Interviewer: The target is a HIRAN domain-containing protein from Glutamicibacter: MSFFKTLADAIAKDVAKNKPSELPIPESDTMSSAVVGEEYYLTDRQIRNLKPGYLVASPEPKNKHDRNAVVLHDTTGRKIGYMYASLAKKYQPLLKKTGPIKVPMTKNGNVIKYQIATVAALKKYVAKL

The starting minibinder is: SDLSEDERERFSYLLQQYLMRLHMKGELDEVVKKILSNVPKDPSPGDRRIAEMVVEHYKELKQ

Predicted starting complex, target first:
């Protein structure tokens, strides 16, 4: 079995076993925000055809434009866009401790929206880990 | 391997999550060593790129 195939199989097993989950944080302790930069990864038609679902928020510290970046993928691993840089600065260190988190996604027109635990709520959650 | 740019990005994302979970369990160094030991002696350009990706994610987790 080839090097790539062996590694890809291990990753596939890990993904199946360890799907990101929503954190047990009440909706009253969450806030709504928007995805930015989606036009670089999705066509206008793909954006229009997105249906409500989930995004996965993950740290992207190797981002060449922002070392604090938080990237948003769909549940299949497709990059959708980024968290606002001002928010990402606050969220990335917390996400390094929680790992990737699954957050509800909706649309407001062509704006891709998601609901995420507030920084304060996420800090409280991280403190209990 | 001969992944498109989109496929490479997805693979990199899933690899990052895999290695991050290994790190949280204290298994990162052992498993990365095993992964890299499986790289062929004369790797294809695709396999070399994948191995480099593993090293880059590993370095990120260690800083």
């Amino acid at each position: 079995m080839s090097f790539f195939k062996t590694l890809a199989d291990a990753i596939a097993k890990d993904v199946a076993k360890n799907k990101p989950s929503e954190l047990p944080i009440p909706e009253s302790d969450t806030m709504s925000s928007a995805v930015v930069g989606e036009e670089y990864y999705l066509t206008d038609r793909q954006i229009r055809n997105l249906k409500p679902g989930y995004l996965v928020a993950s740290p992207e510290p190797k981002n060449k434009h922002d070392r604090n970046a938080v990237v948003l993928h769909d549940t299949t691993g497709r990059k959708i866009g980024y968290m606002y840089a001002s928010l990402a600065k606050k969220y990335q260190p917390l996400l390094k401790k929680t790992g990737p988190i699954k957050v509800p996604m909706t649309k407001n027109g062509n704006v891709i929206k998601y609901q995420i635990a507030t920084v304060a709520a996420l800090k409280k959650y991280v403190a209990k880990l | 391997s001969d992944l498109s740019e989109d496929e490479r990005e997805r693979f990199s994302y899933l690899l990052q999550q895999y290695l991050m979970r290994l790190h949280m369990k204290g298994e990162l160094d052992e498993v990365v060593k095993k992964i890299l030991s499986n790289v062929p002696k004369d790797p294809s350009p695709g396999d070399r790129r994948i191995a480099e990706m593993v090293v880059e994610h590993y370095k990120e987790l260690k800083q």

Designer: All structures and binding effects here are computed predictions, not experimental measurements.

Interviewer: The first design swaps binder D to E at position 6, M to R at position 20 and K to E at position 59. Only M20 had a steady contact, with target P59. What happens?

Designer: Predicted affinity is essentially unchanged, so the start remains the running best. Binder R20 lies against target G99 and P100, and E6 grazes target R78, perhaps an even trade.

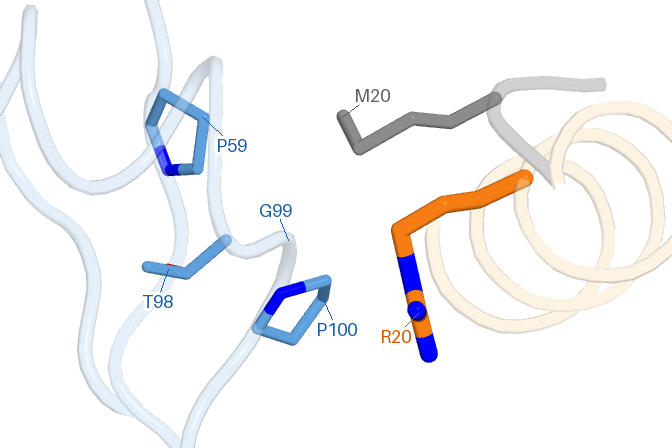
M to R at position 20 near target P59, G99 and P100, with the old side chain gray, the new orange and target residues blue. Only one of the repeated predictions is pictured each time, with dashes for its possible hydrogen bonds; the text follows the consensus of the predictions, so the two can differ.

Interviewer: What about R to K at position 10, P to L at position 40 and I to L at position 50? R10 touched target R78, P40 target F3, and I50 target F3 and F4.

Designer: It ranks far worse, with no reliable placement on the target to show why.

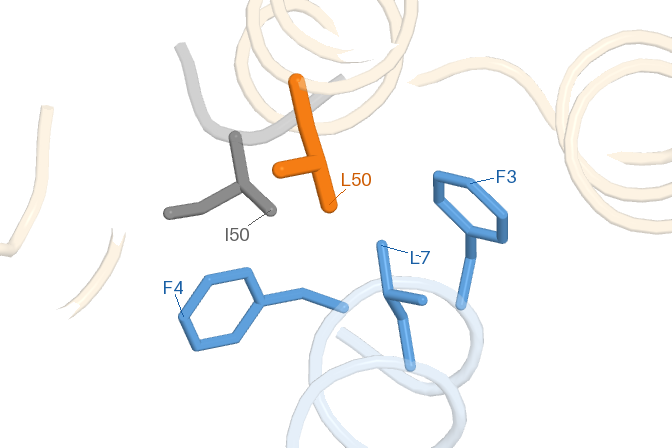
I to L at position 50, beside target F3, F4 and L7.

Interviewer: Next come R to H at position 10, R to K at position 21 and I to P at position 35. R10 met target R78, R21 salt-bridged target D14, and I35 touched target F3 and L7.

Designer: Predicted affinity is much lower. The binding arrangement is uncertain, though proline may disrupt the binder's second helix.

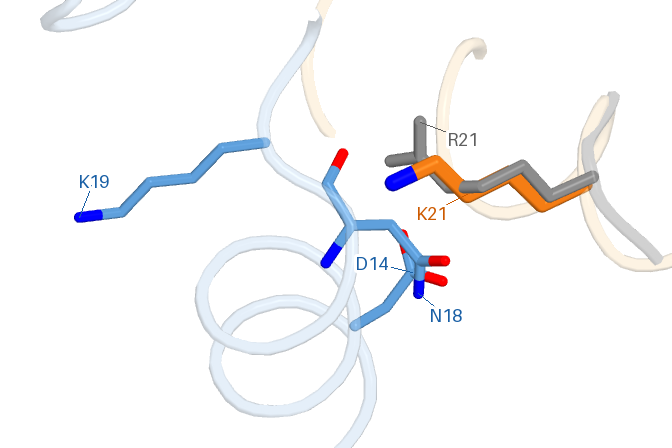
R to K at position 21, overlaid on the earlier pose near target D14 and N18.

Interviewer: And E to D at position 9, Q to P at position 17 and Q to R at position 63? E9 salt-bridged target K79, Q17 touched target P100, and Q63 had no steady partner.

Designer: The predicted effect is negative. Both contacts vanish, the binder shifts, and R63 only brushes target K62 and K64. Proline may distort the first helix.

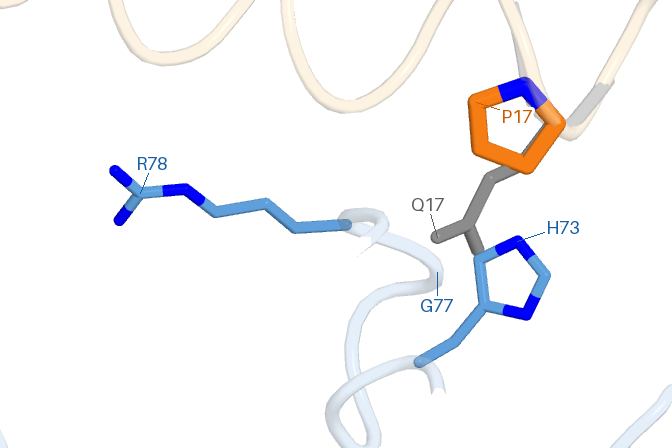
Q to P at position 17, with the old binder overlaid on the new pose near target H73, G77 and R78.

Interviewer: How about R to H at position 10, R to Y at position 21 and V to G at position 39? R10 contacted target R78, R21 target D14 and N18, and V39 target F3.

Designer: This ranks much worse. Without a trustworthy pose, no single swap can be blamed.

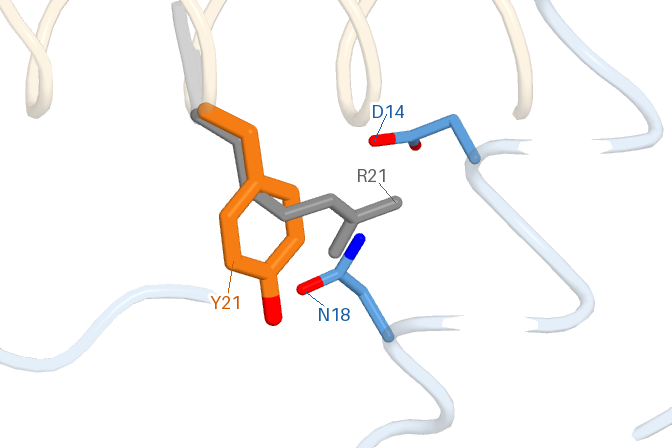
R to Y at position 21, overlaid on the earlier pose near target D14 and N18.

Interviewer: Now E to M at position 9, Q to R at position 17 and R to Y at position 21. E9 paired with target K79, Q17 touched target P100, and R21 bonded to target D14 and N18.

Designer: Predicted affinity is higher, and all three swaps enter the running best. Binder R17 hydrogen-bonds to the target's N18 backbone and touches its P20 and P100. Y21 rests against target N18 and P100, while M9 grazes target K79. Binder R10, M20 and M24 gain contacts with target T76, G99 and T98, respectively. Broader packing may outweigh the lost salt bridges.

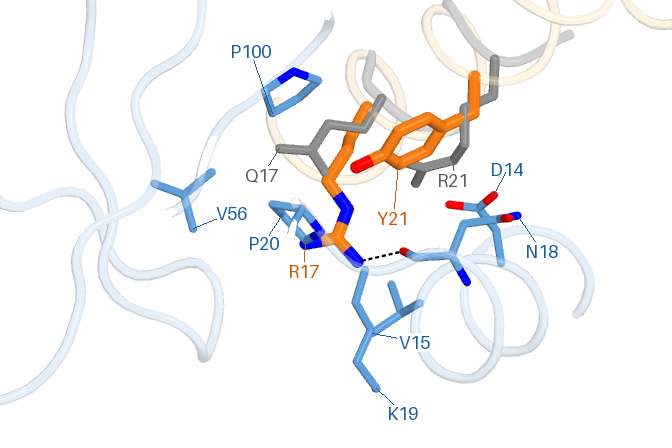
R to Y at position 21 and Q to R at position 17, near target N18, P20 and P100.

Interviewer: From there, S to M at position 1, L to N at position 14 and Y to N at position 21? S1 had no steady contact, L14 touched target V15, and Y21 target N18 and P100.

Designer: These are expected to hurt. M1 reaches target F4, N14 still meets target V15, and N21 hydrogen-bonds to target D14, but R17 leaves target P100. Small polar side chains may suit these partly nonpolar surfaces poorly.

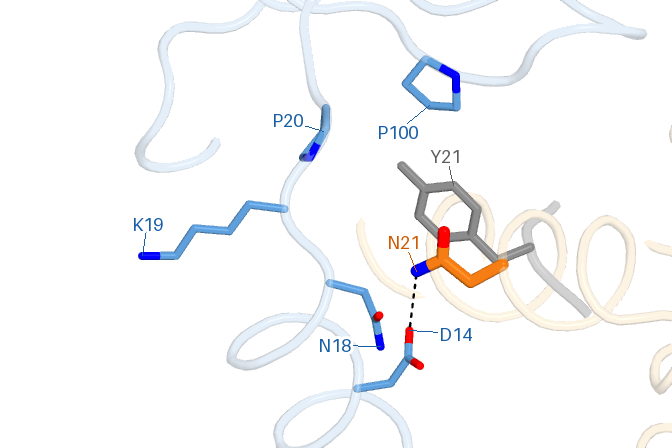
Y to N at position 21, near target D14, N18 and P100.

Interviewer: Consider F to H at position 11, L to G at position 15 and A to G at position 51. Together, the old residues covered target F3, F4, L7, A8 and I11.

Designer: The predicted effect is strongly negative. No dependable pose emerges, plausibly because hydrophobic surface is removed and glycines loosen helices.

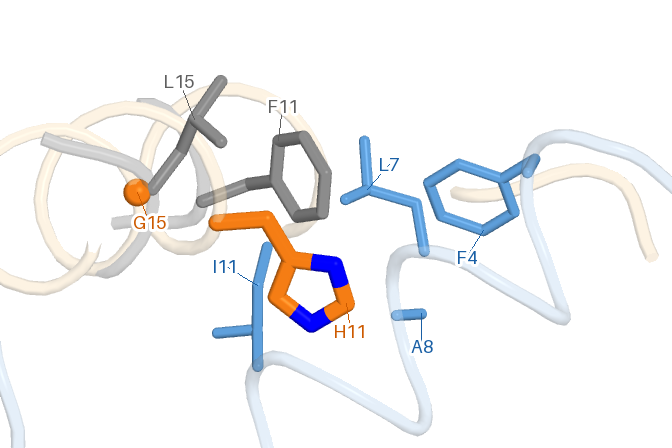
F to H at position 11 and L to G at position 15, overlaid on the earlier pose near target F4, L7 and I11.

Interviewer: What of Y to R at position 21, N to S at position 38 and E to D at position 56? Y21 touched target N18 and P100, N38 grazed target F3 and T6, and E56 salt-bridged target K62.

Designer: It ranks far worse. R21 regains the salt bridge to target D14 but misses target P100, D56 loses target K62, and R10 loses contacts around target T76. The restored bridge apparently cannot compensate.

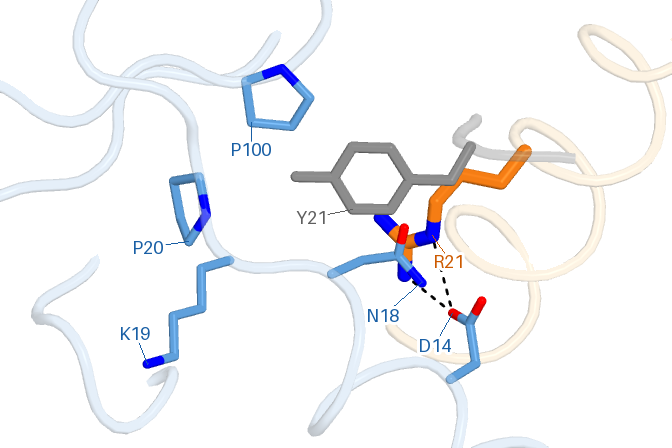
Y to R at position 21, near target D14, N18 and P100.

Interviewer: Then Y to T at position 13, M to H at position 24 and E to V at position 60? Y13 touched target H73 and G77, M24 target T98 and G99, and E60 salt-bridged target R67.

Designer: Predicted affinity is far lower. The pose is unresolved, so lost packing and charge pairing are only possible explanations.

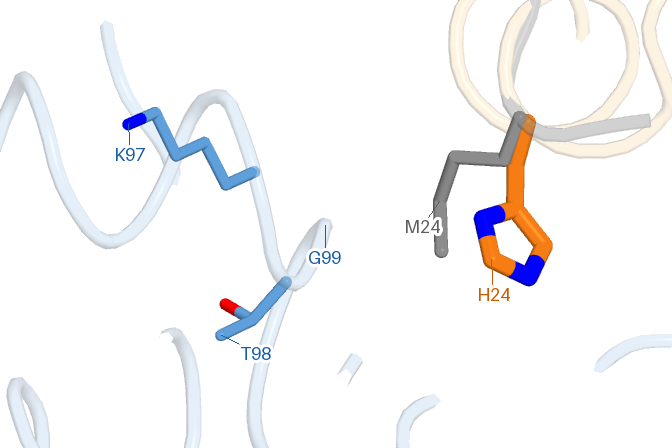
M to H at position 24, overlaid on the earlier pose near target T98 and G99.

Interviewer: And M to Y at position 9, Y to N at position 13 and Q to H at position 16? M9 brushed target K79, Y13 met target H73 and G77, and Q16 hydrogen-bonded to the target's P59 backbone.

Designer: This is expected to hurt greatly, and the binder finds no convincing placement. Both designs replacing Y13 suffer, suggesting its ring matters, though neither isolates it.

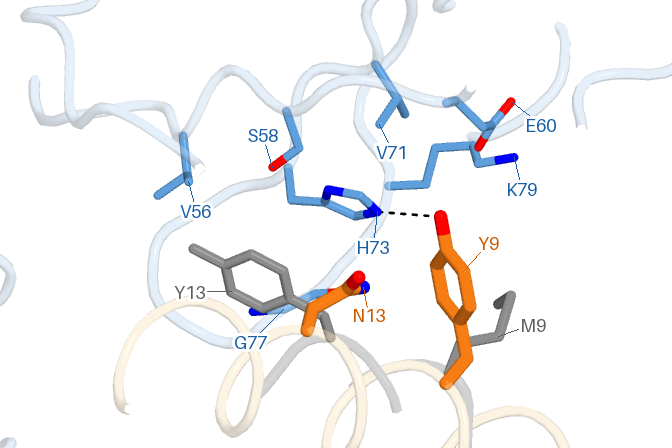
Y to N at position 13 and M to Y at position 9, near target H73, G77 and K79.

Interviewer: Take M to F at position 24, P to F at position 40 and I to H at position 50. M24 contacted target T98 and G99, P40 target F3, and I50 target F3 and F4.

Designer: The design ranks much worse. Its geometry is unreliable, but the new rings might crowd the target's phenylalanines.

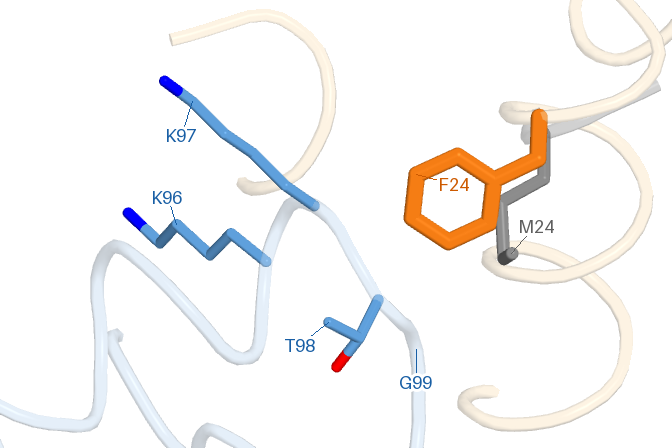
M to F at position 24, overlaid on the earlier pose near target T98 and G99.

Interviewer: How about R to E at position 10, R to L at position 17 and Y to R at position 21? R10 hydrogen-bonded to target T76, R17 to target N18, and Y21 touched target N18 and P100.

Designer: Predicted affinity is sharply lower. E10 merely skims target T76, L17 keeps only the packing against target P20 and P100, and R21 pairs with target D14. Binder Q16 also releases target P59, so lost hydrogen bonds may contribute.

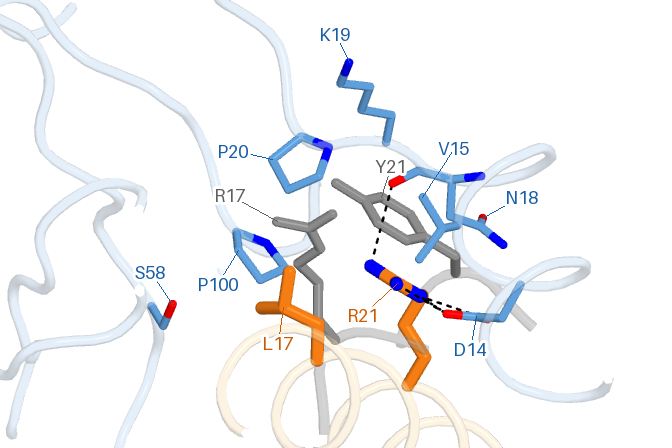
R to L at position 17 and Y to R at position 21, near target D14, N18, P20 and P100.

Interviewer: Next, R to K at position 10, D to S at position 47 and E to D at position 56? R10 engaged target T76 through R78, D47 target F3, and E56 target K62.

Designer: The predicted effect is very negative. There is no credible pose to explain why such modest swaps cost so much.

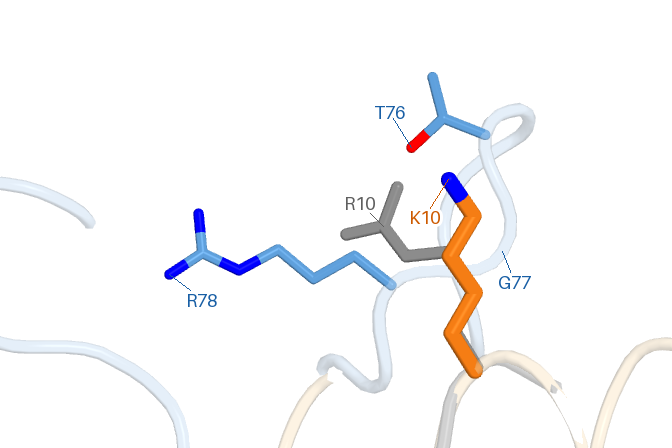
R to K at position 10, overlaid on the earlier pose near target T76, G77 and R78.

Interviewer: What about F to Y at position 11, R to H at position 17 and I to V at position 35? F11 and I35 lay against the target's N-terminal helix, and R17 met target N18, P20 and P100.

Designer: It ranks far worse, with placement left uncertain. One possibility is that tyrosine's hydroxyl fits poorly against that hydrophobic helix.

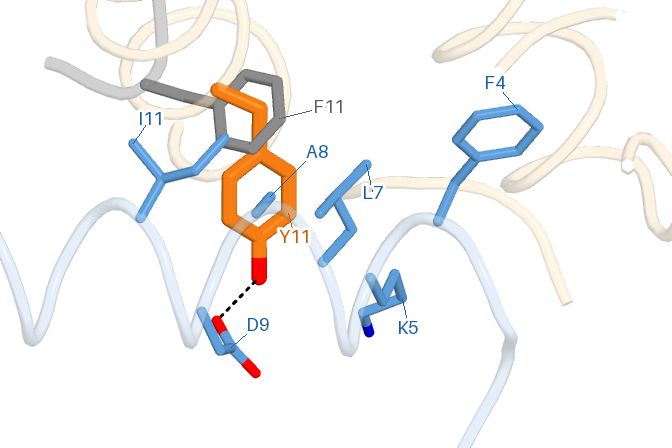
F to Y at position 11, near target F4, L7, A8 and I11.

Interviewer: And Y to L at position 21, I to V at position 50 and H to D at position 57? Y21 touched target N18 and P100, I50 target F3 and F4, and H57 hydrogen-bonded to target K62.

Designer: These are expected to help, and all join the running best. D57 salt-bridges target K62, V50 keeps both phenylalanine contacts, and L21 only grazes target D14 and N18. Some contacts fade, including R17's hydrogen bond to target N18. The new charge pair may drive the gain, but it is not isolated.

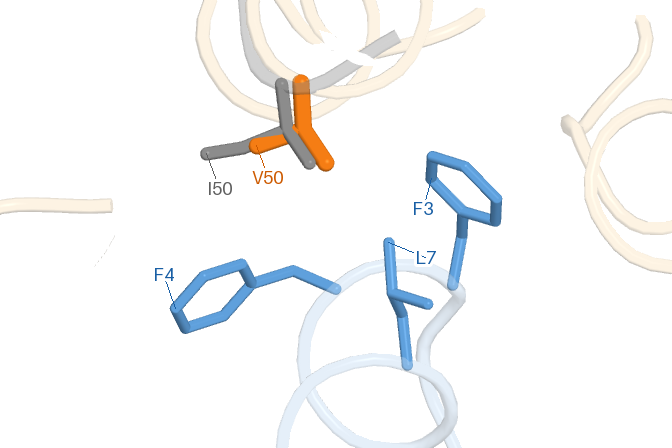
I to V at position 50, beside target F3, F4 and L7.

Interviewer: Then M to D at position 9, R to P at position 17 and I to F at position 35? In this running best, M9 touches target Y41, R17 target P20 and P100, and I35 target F3 and L7.

Designer: Predicted affinity is much lower, and the pose is doubtful. As before, proline at position 17 may disturb the first helix.

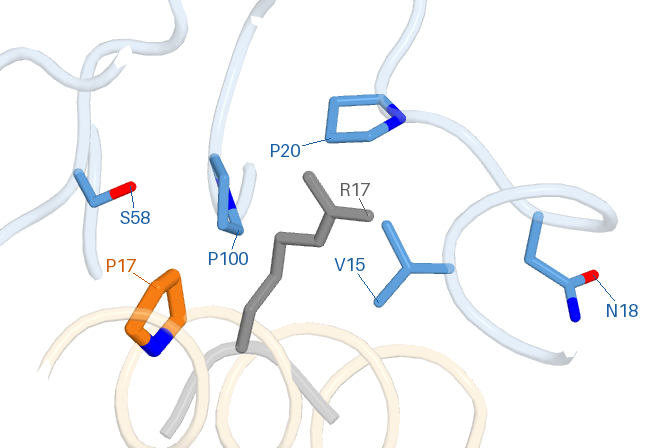
R to P at position 17, near target N18, P20 and P100.

Interviewer: Which design is best overall?

Designer: The one carrying M9, R17, L21, V50 and D57, which ranks far better than the start and has a confidently predicted interface: SDLSEDERMRFSYLLQRYLMLLHMKGELDEVVKKILSNVPKDPSPGDRRVAEMVVEDYKELKQ

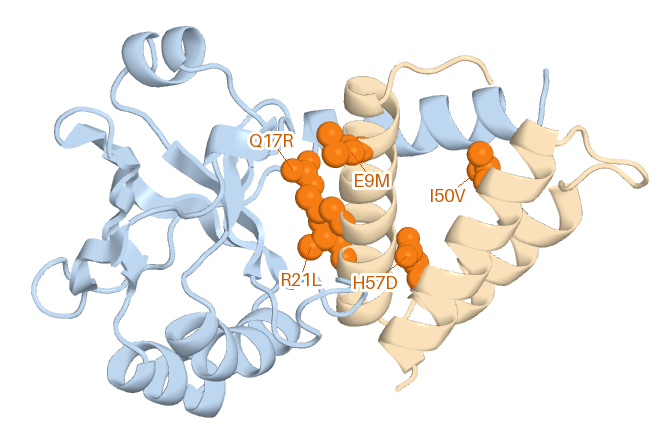
The final complex, with the target pale blue, the binder pale orange and side chains differing from the start as orange spheres.

Interviewer: What does this target want from a binder?

Designer: The predictions favor hydrophobic cover for the target's N-terminal helix, from F3 to V15, supplied by binder F11, L14, L15, Y18, I35, V39, P40, V50 and A51. Along the binder's first helix, they favor hydrogen bonds from R10 and Q16 to the backbone of target T76 and P59, an aromatic Y13 against target H73, and long side chains at 17, 20 and 24 around target T98 to P100. Acidic binder residues at 56, 57 and 60 complement target K62 and R67. At binder position 21, leucine or tyrosine appears in the improved designs, so a salt bridge to target D14 seems dispensable.

The predictions disfavor proline or glycine in the helices, polar replacements on the hydrophobic face, extra bulk near target F3, and replacing binder R10 or Y13. Because the swaps come in groups, each single-position preference remains an inference.